# Mutations in a minibinder for ribosomal protein uS15

The target is small ribosomal subunit protein uS15 from Rickettsia africae.

Target sequence: MSITTERKQQLIKEYAITENDTGSSAVQCAILTERINNLTEHFKSNHKDHTSRRGLLILVGRRRRLLNYIKKNNVSKYLDLISKLGIRKIK

Starting binder sequence: EYFKIVIITVKDPDDDDDVEDYVVFVDFKNNVLTISIFSVDSDGEEEEKEYVLENIDEDDLNIFKKNFEEILKIFLVLFGADPDDDYYFEFLQ

Predicted complex (target, then binder):
Amino acid sequence: MSITTERKQQLIKEYAITENDTGSSAVQCAILTERINNLTEHFKSNHKDHTSRRGLLILVGRRRRLLNYIKKNNVSKYLDLISKLGIRKIK
Amino acid sequence: EYFKIVIITVKDPDDDDDVEDYVVFVDFKNNVLTISIFSVDSDGEEEEKEYVLENIDEDDLNIFKKNFEEILKIFLVLFGADPDDDYYFEFLQ
């Protein structure tokens, strides 16, 4: 599901705090998270849609690579972001 | 009835390039708990496994929900994941 221009601008305002590479990457992560969440509504009625499952994993992979970039440049910002996104590590 | 989508990322802590993402669907209906694991490998090949647990009552379901992350890790290890890797969970809305 696509994201409206207005929603993109809202996410830019919320996540773009400073003008550095991690700020831009944080915005991209927020946009990808919104797309991921929009796909979950589809899965409530059709979770065996293989095309949508593959699409979900593609979005997740893109977001993970951006998160890894943020982590390498600013661990504190990374930890704050994954907390906001609801990602939890267990071992 | 219960339905949940979980993204699980498994990462070798010593190799940033050794990462696998899984989508897990958890469905409970009519005393049957179904755990479906889906992934795509580096060659683009899709992998899928479904674990069907029958005769699950509400008390059993509550136990699974209370221990959900550890139980899902067990199923991922059965699917082929390395138990010594780092596991990251995201429960989708």

All structures here are predictions, and every verdict on binding is computed from them rather than measured.

## F to L at position 25 and E to Q at position 48

This mutant is expected to be a weaker binder than the reference, the best design so far, which at this point is the starting sequence. The binder's F25, on strand 2, lies against target F43, H47 and R53, while the smaller leucine reaches only H47. On strand 4, binder E48 trades its salt bridge with target R53 for a hydrogen bond. Both mutations loosen the hold on R53, so either could be responsible.

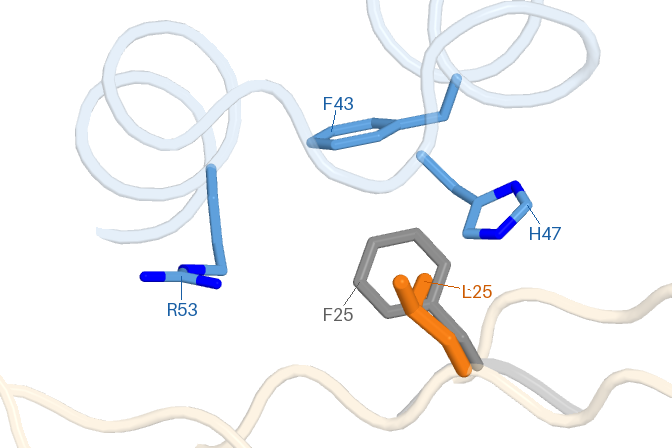
F to L at position 25 beside target F43, H47 and R53, with the old side chain gray, the new one orange and target residues blue. Dashes in these pictures mark polar contacts in a single prediction; the text counts only contacts that most of the models share.

## E to R at position 90 and L to I at position 92

Computed binding drops sharply, and the mutant cannot be placed reliably on the target. In the reference, binder E90 on strand 5 pairs with target R63, and L92 in the following loop rests on target I36 and T40. An arginine facing R63 could be repelled, although the branched isoleucine may also contribute.

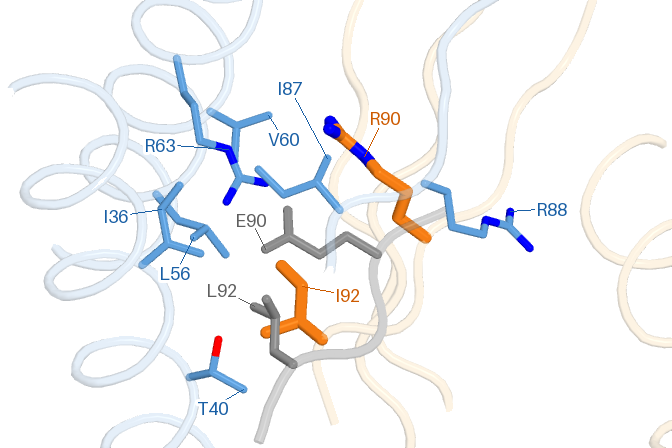
E to R at position 90 and L to I at position 92, with target residues including I36, T40 and R63.

## D to Y at position 21 and E to F at position 69

Predicted binding stays about level. Binder D21, on strand 2, touches target V60 and forms a salt bridge with R64. Tyrosine gives up the charge but spreads over target V60, G61 and R64 and hydrogen bonds to the backbone of L57. In the binder's helix, F69 meets target I90, which glutamate only grazes. The new contacts may offset the lost salt bridge.

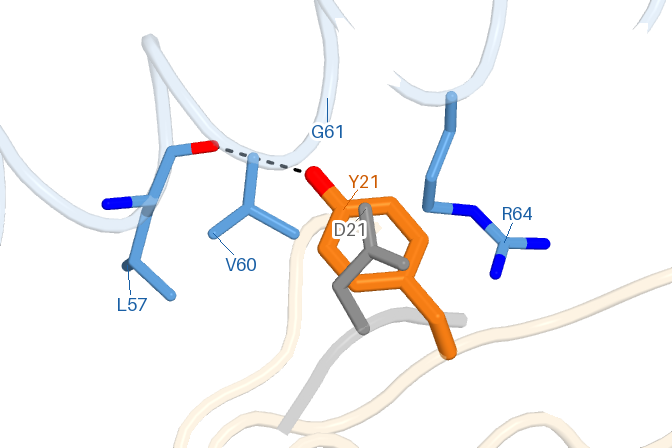
D to Y at position 21, with target L57, V60, G61 and R64.

## D to Q at position 21 and D to V at position 86

The pair comes out far behind in the prediction, with no dependable binding arrangement. Glutamine lacks both the charge that draws binder D21 to target R64 and the broad ring of tyrosine. Binder D86 has no lasting target contact, which makes position 21 the likelier cause, though valine could affect the binder's own structure.

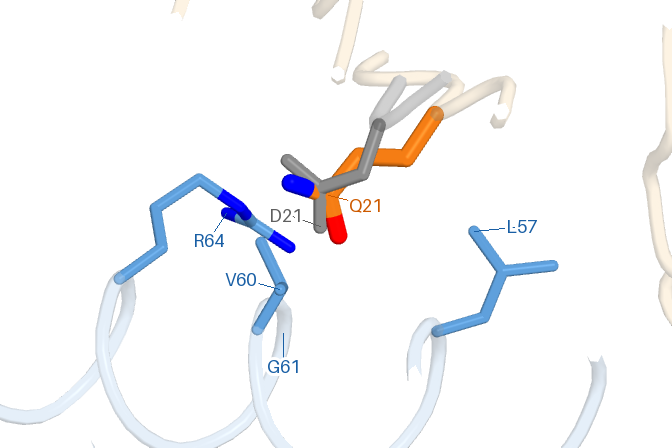
D to Q at position 21, near target L57, V60, G61 and R64.

## E to S at position 90 and L to D at position 92

Computed binding hardly moves. Binder S90 replaces the salt bridge to target R63 with a hydrogen bond, while D92 gives up leucine's contacts with target I36 and T40 and only brushes K44. Neither original side chain appears essential, at least when the two change together.

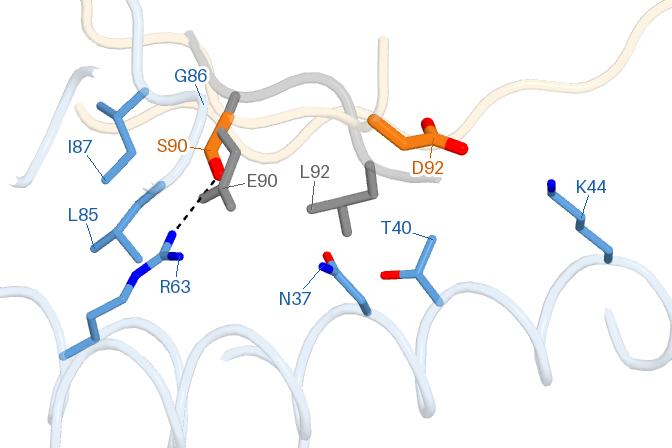
E to S at position 90 and L to D at position 92, with target residues including T40, K44 and R63.

## F to H at position 25 and E to D at position 90

This mutant is expected to be a much weaker binder. Binder D90 keeps the salt bridge to target R63, but H25 retains only target H47, losing F43 and R53. The binder's F3 also leaves F43. Suspicion falls mainly on the smaller, more polar ring at 25, although the mutations are not separated.

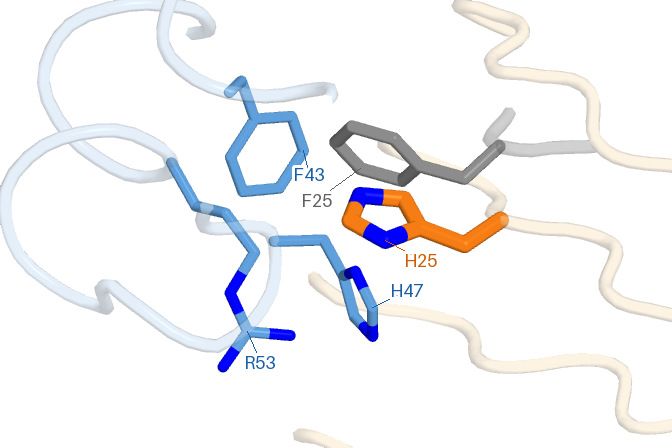
F to H at position 25, with target F43, H47 and R53.

## D to L at position 21 and F to N at position 25

Together these mutations are expected to hurt. Binder L21 stays against target V60 but cannot form a salt bridge with R64. Binder N25 hydrogen bonds to the backbone of target H47 in place of the phenyl ring's broad contact, and binder F3 again loses target F43. Either site could explain the decline.

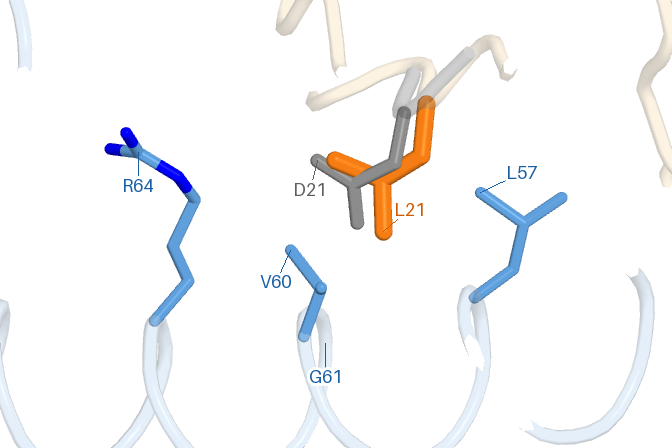
D to L at position 21, with target L57, V60, G61 and R64.

## Y to S at position 88

The prediction is essentially unchanged. Binder Y88, on strand 5, leans on target K89, whereas serine makes no persistent contact. Binder E90 now touches K89, and F91 gains a backbone hydrogen bond with target R88, so neighbors may compensate for the missing ring.

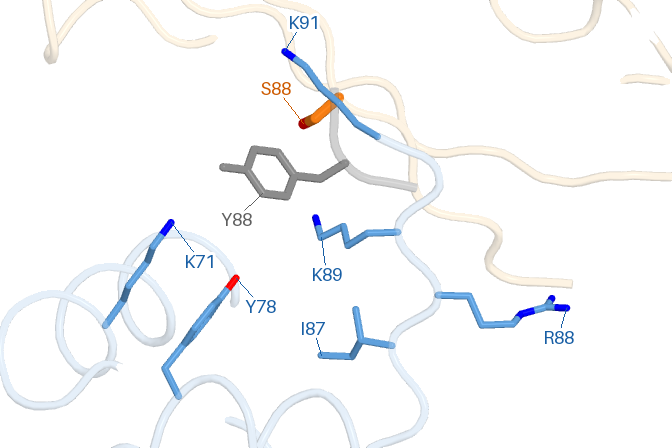
Y to S at position 88, with target residues including I87, R88, K89 and K91.

## Y to N at position 87 and Q to R at position 93

This mutant finishes about even with the reference in the prediction. Binder N87 forms a backbone hydrogen bond with target I90, which tyrosine scarcely reaches. At the binder's C-terminus, R93 only skims target T40 and K44, as glutamine does, along with N37. The added hydrogen bond brings no evident gain.

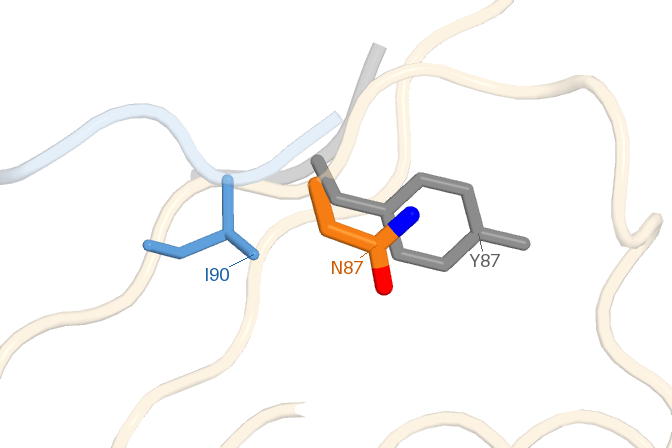
Y to N at position 87, beside target I90.

## F to W at position 38

Computed binding goes down. Binder F38, on strand 3, covers target R53, R54 and L57. Tryptophan keeps both arginines but exchanges the hydrophobic L57 for H50. Binder F3, I7 and F25 also lose contacts, suggesting that the larger ring disturbs how the sheet sits on the target.

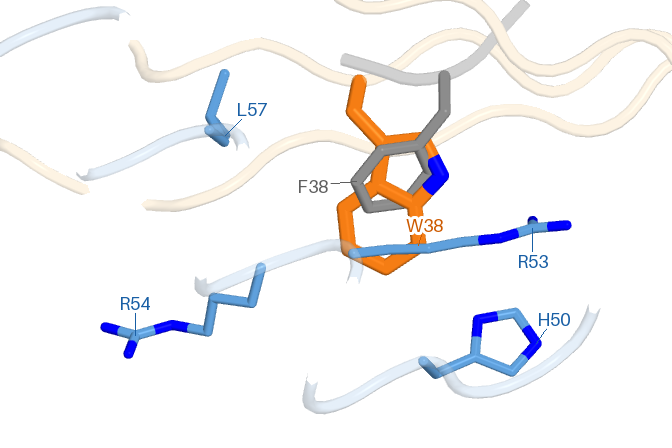
F to W at position 38, with target H50, R53, R54 and L57.

## D to H at position 21

On its own, this mutation is expected to hurt badly, and the modelled complex becomes uncertain. Histidine removes the negative charge that binder D21 offers target R64. Since the tyrosine mutant holds level without that charge, a plausible reading is that histidine fails to supply enough contact in its place.

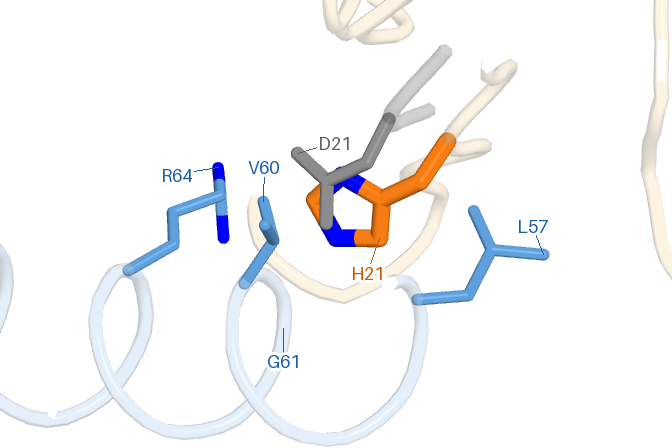
D to H at position 21, near target L57, V60, G61 and R64.

## F to L at position 91

Computed binding goes up, and this mutant becomes the reference. Binder F91, on strand 5, has no consistent target contact. Leucine nestles against target R88 and makes a backbone hydrogen bond with it, while binder L92 loses target T40. The smaller side chain may let the strand settle against the target's C-terminal loop. The hydrogen bond alone is probably not the explanation, since it also appears with serine at 88 without a gain.

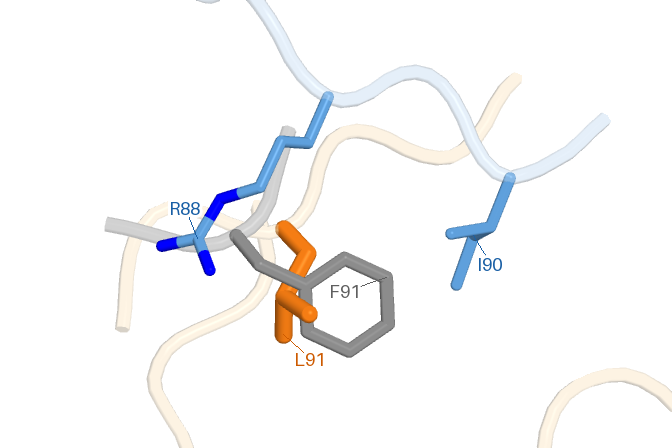
F to L at position 91, with target R88 and I90.

## G to Q at position 44

Against the new reference, predicted binding is much the same. Binder G44, on strand 4, already hydrogen bonds to target R54 through its backbone. Glutamine keeps that bond and adds another, which may be worth little if it merely replaces bonds to water.

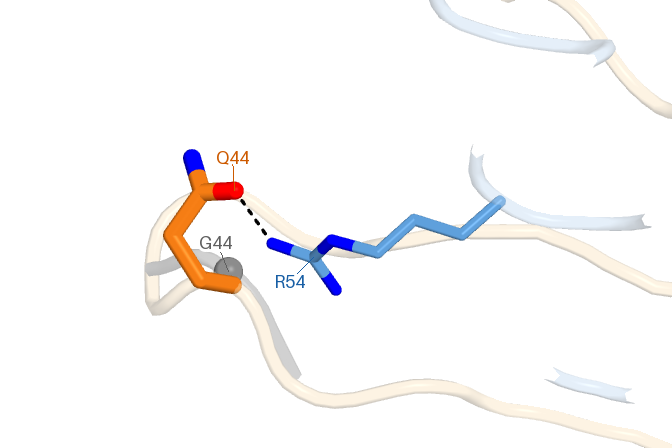
G to Q at position 44, beside target R54.

## L to W at position 92

The mutant comes out behind in the prediction. Binder L92 now sits against target I36 and L56, while tryptophan lies across I36, N37 and T40. Its neighbor L91 loses both its side-chain contact and its backbone bond with target R88. The bulky ring seems to undo the arrangement gained at position 91.

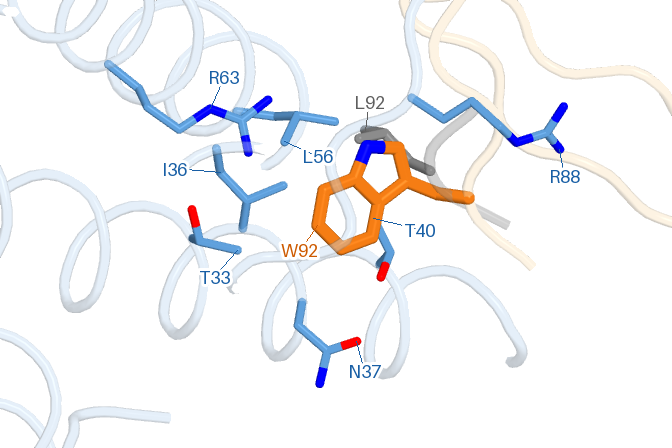
L to W at position 92, with target residues including I36, N37, T40, L56 and R88.

## E to P at position 46 and E to A at position 69

Computed binding shows no clear change. Proline on binder strand 4 removes the salt bridge between E46 and target R54. In the binder's helix, A69 gives up glutamate's contact with target I90 and just grazes K91. Both contacts may be dispensable, or the effects may cancel.

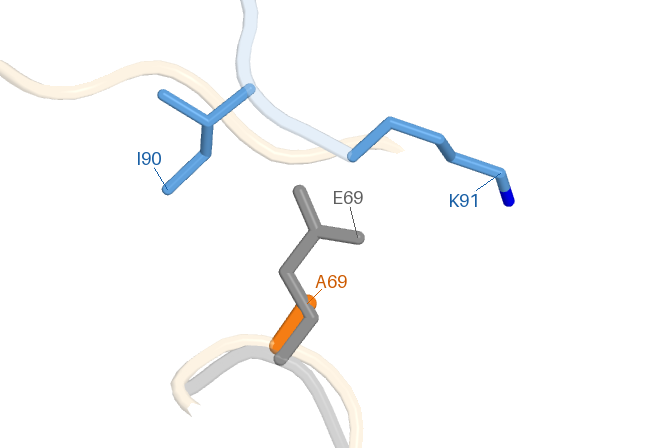
E to A at position 69, with target I90 and K91.

## E to A at position 69 and Q to N at position 93

This combination is expected to be a stronger binder, and both mutations pass into the reference. Binder A69 again leaves target I90. Whereas binder Q93 only skims target T40 and K44, N93 hydrogen bonds through its backbone to target R88, which may secure the binder's tail. Neither mutation is tested alone, so the credit cannot be assigned.

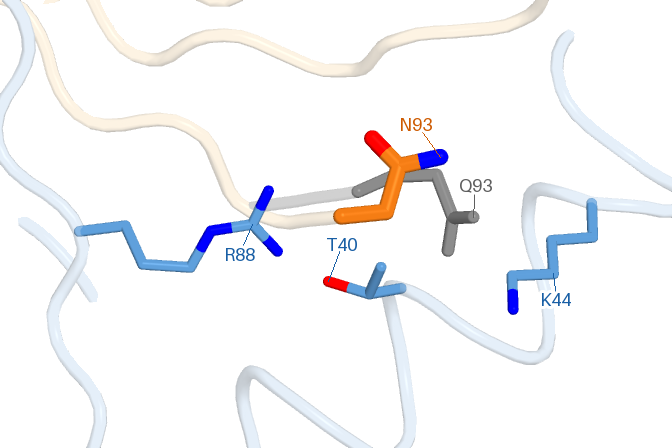
Q to N at position 93, with target T40, K44 and R88.

## F to R at position 3

The mutation is expected to make little difference. Binder F3, on strand 1, contacts target F43, K44 and H47, whereas arginine hydrogen bonds to the backbone of K44. The contacts do not make clear why losing this ring costs so little.

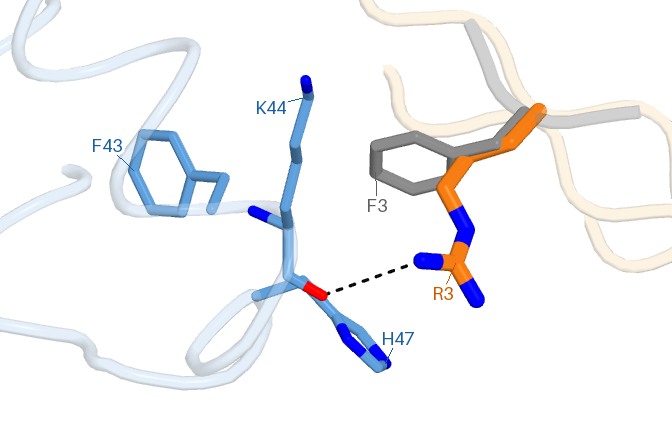
F to R at position 3, with target F43, K44 and H47.

## D to R at position 27 and F to L at position 68

These mutations are expected to help, and both are kept. On binder strand 2, D27 makes no regular target contact, but the longer arginine lies against target H47. In the binder's helix, L68 preserves phenylalanine's contact with target I90. Binder N93 also gains target T40, while a salt bridge between binder E50 and target K48 disappears. The H47 contact is a plausible benefit, but the mutations are not separated.

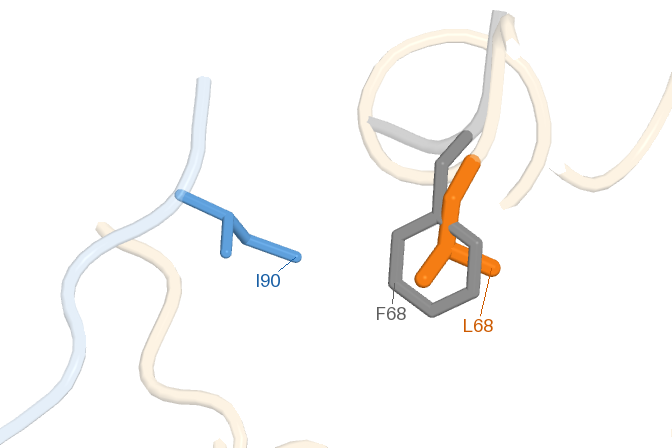
F to L at position 68, beside target I90.

## The resulting design

The best design overall carries D to R at position 27, F to L at position 68, E to A at position 69, F to L at position 91 and Q to N at position 93. It comes out far ahead of the start in the prediction, with a confidently modelled interface.

Final binder sequence: EYFKIVIITVKDPDDDDDVEDYVVFVRFKNNVLTISIFSVDSDGEEEEKEYVLENIDEDDLNIFKKNLAEILKIFLVLFGADPDDDYYFELLN

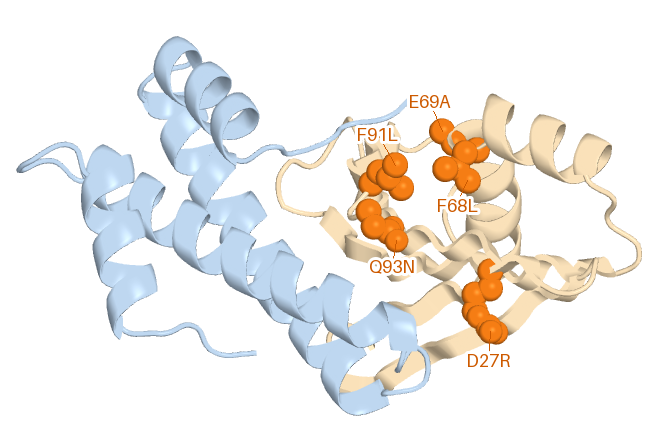
The whole final complex, with the target pale blue, the binder pale orange and side chains that differ from the start as orange spheres.

## What the predictions favor against uS15

The predictions favor a sheet that lays hydrophobic side chains over the target's helices and places acids beside its arginines. Binder F25 covers target F43, H47 and R53, and F38 covers R53, R54 and L57, supported by the aliphatic I5, I7 and V23. Phenylalanine is the best-supported choice at both sites: tryptophan at 38 lowers computed binding, as does every mutant with a smaller residue at 25, though always alongside another mutation.

Among the acids, binder D21 facing target R64 looks the most sensitive. Only the mutant with tyrosine there holds level, and histidine should be avoided. Keep binder E48 near target R53 as a precaution. The salt bridges from binder E46 and E90 appear more negotiable, although arginine at 90, opposite target R63, is risky.

Along the target's C-terminal loop, the predictions favor modest side chains and backbone hydrogen bonds. Leucine at binder position 91, against target R88, is the one isolated gain. A69 with N93, and R27 with L68, are supported as pairs. Binder positions 3, 44 and 88 tolerate the replacements tried, but avoid bulk such as tryptophan at 92, which appears to pull L91 away from target R88.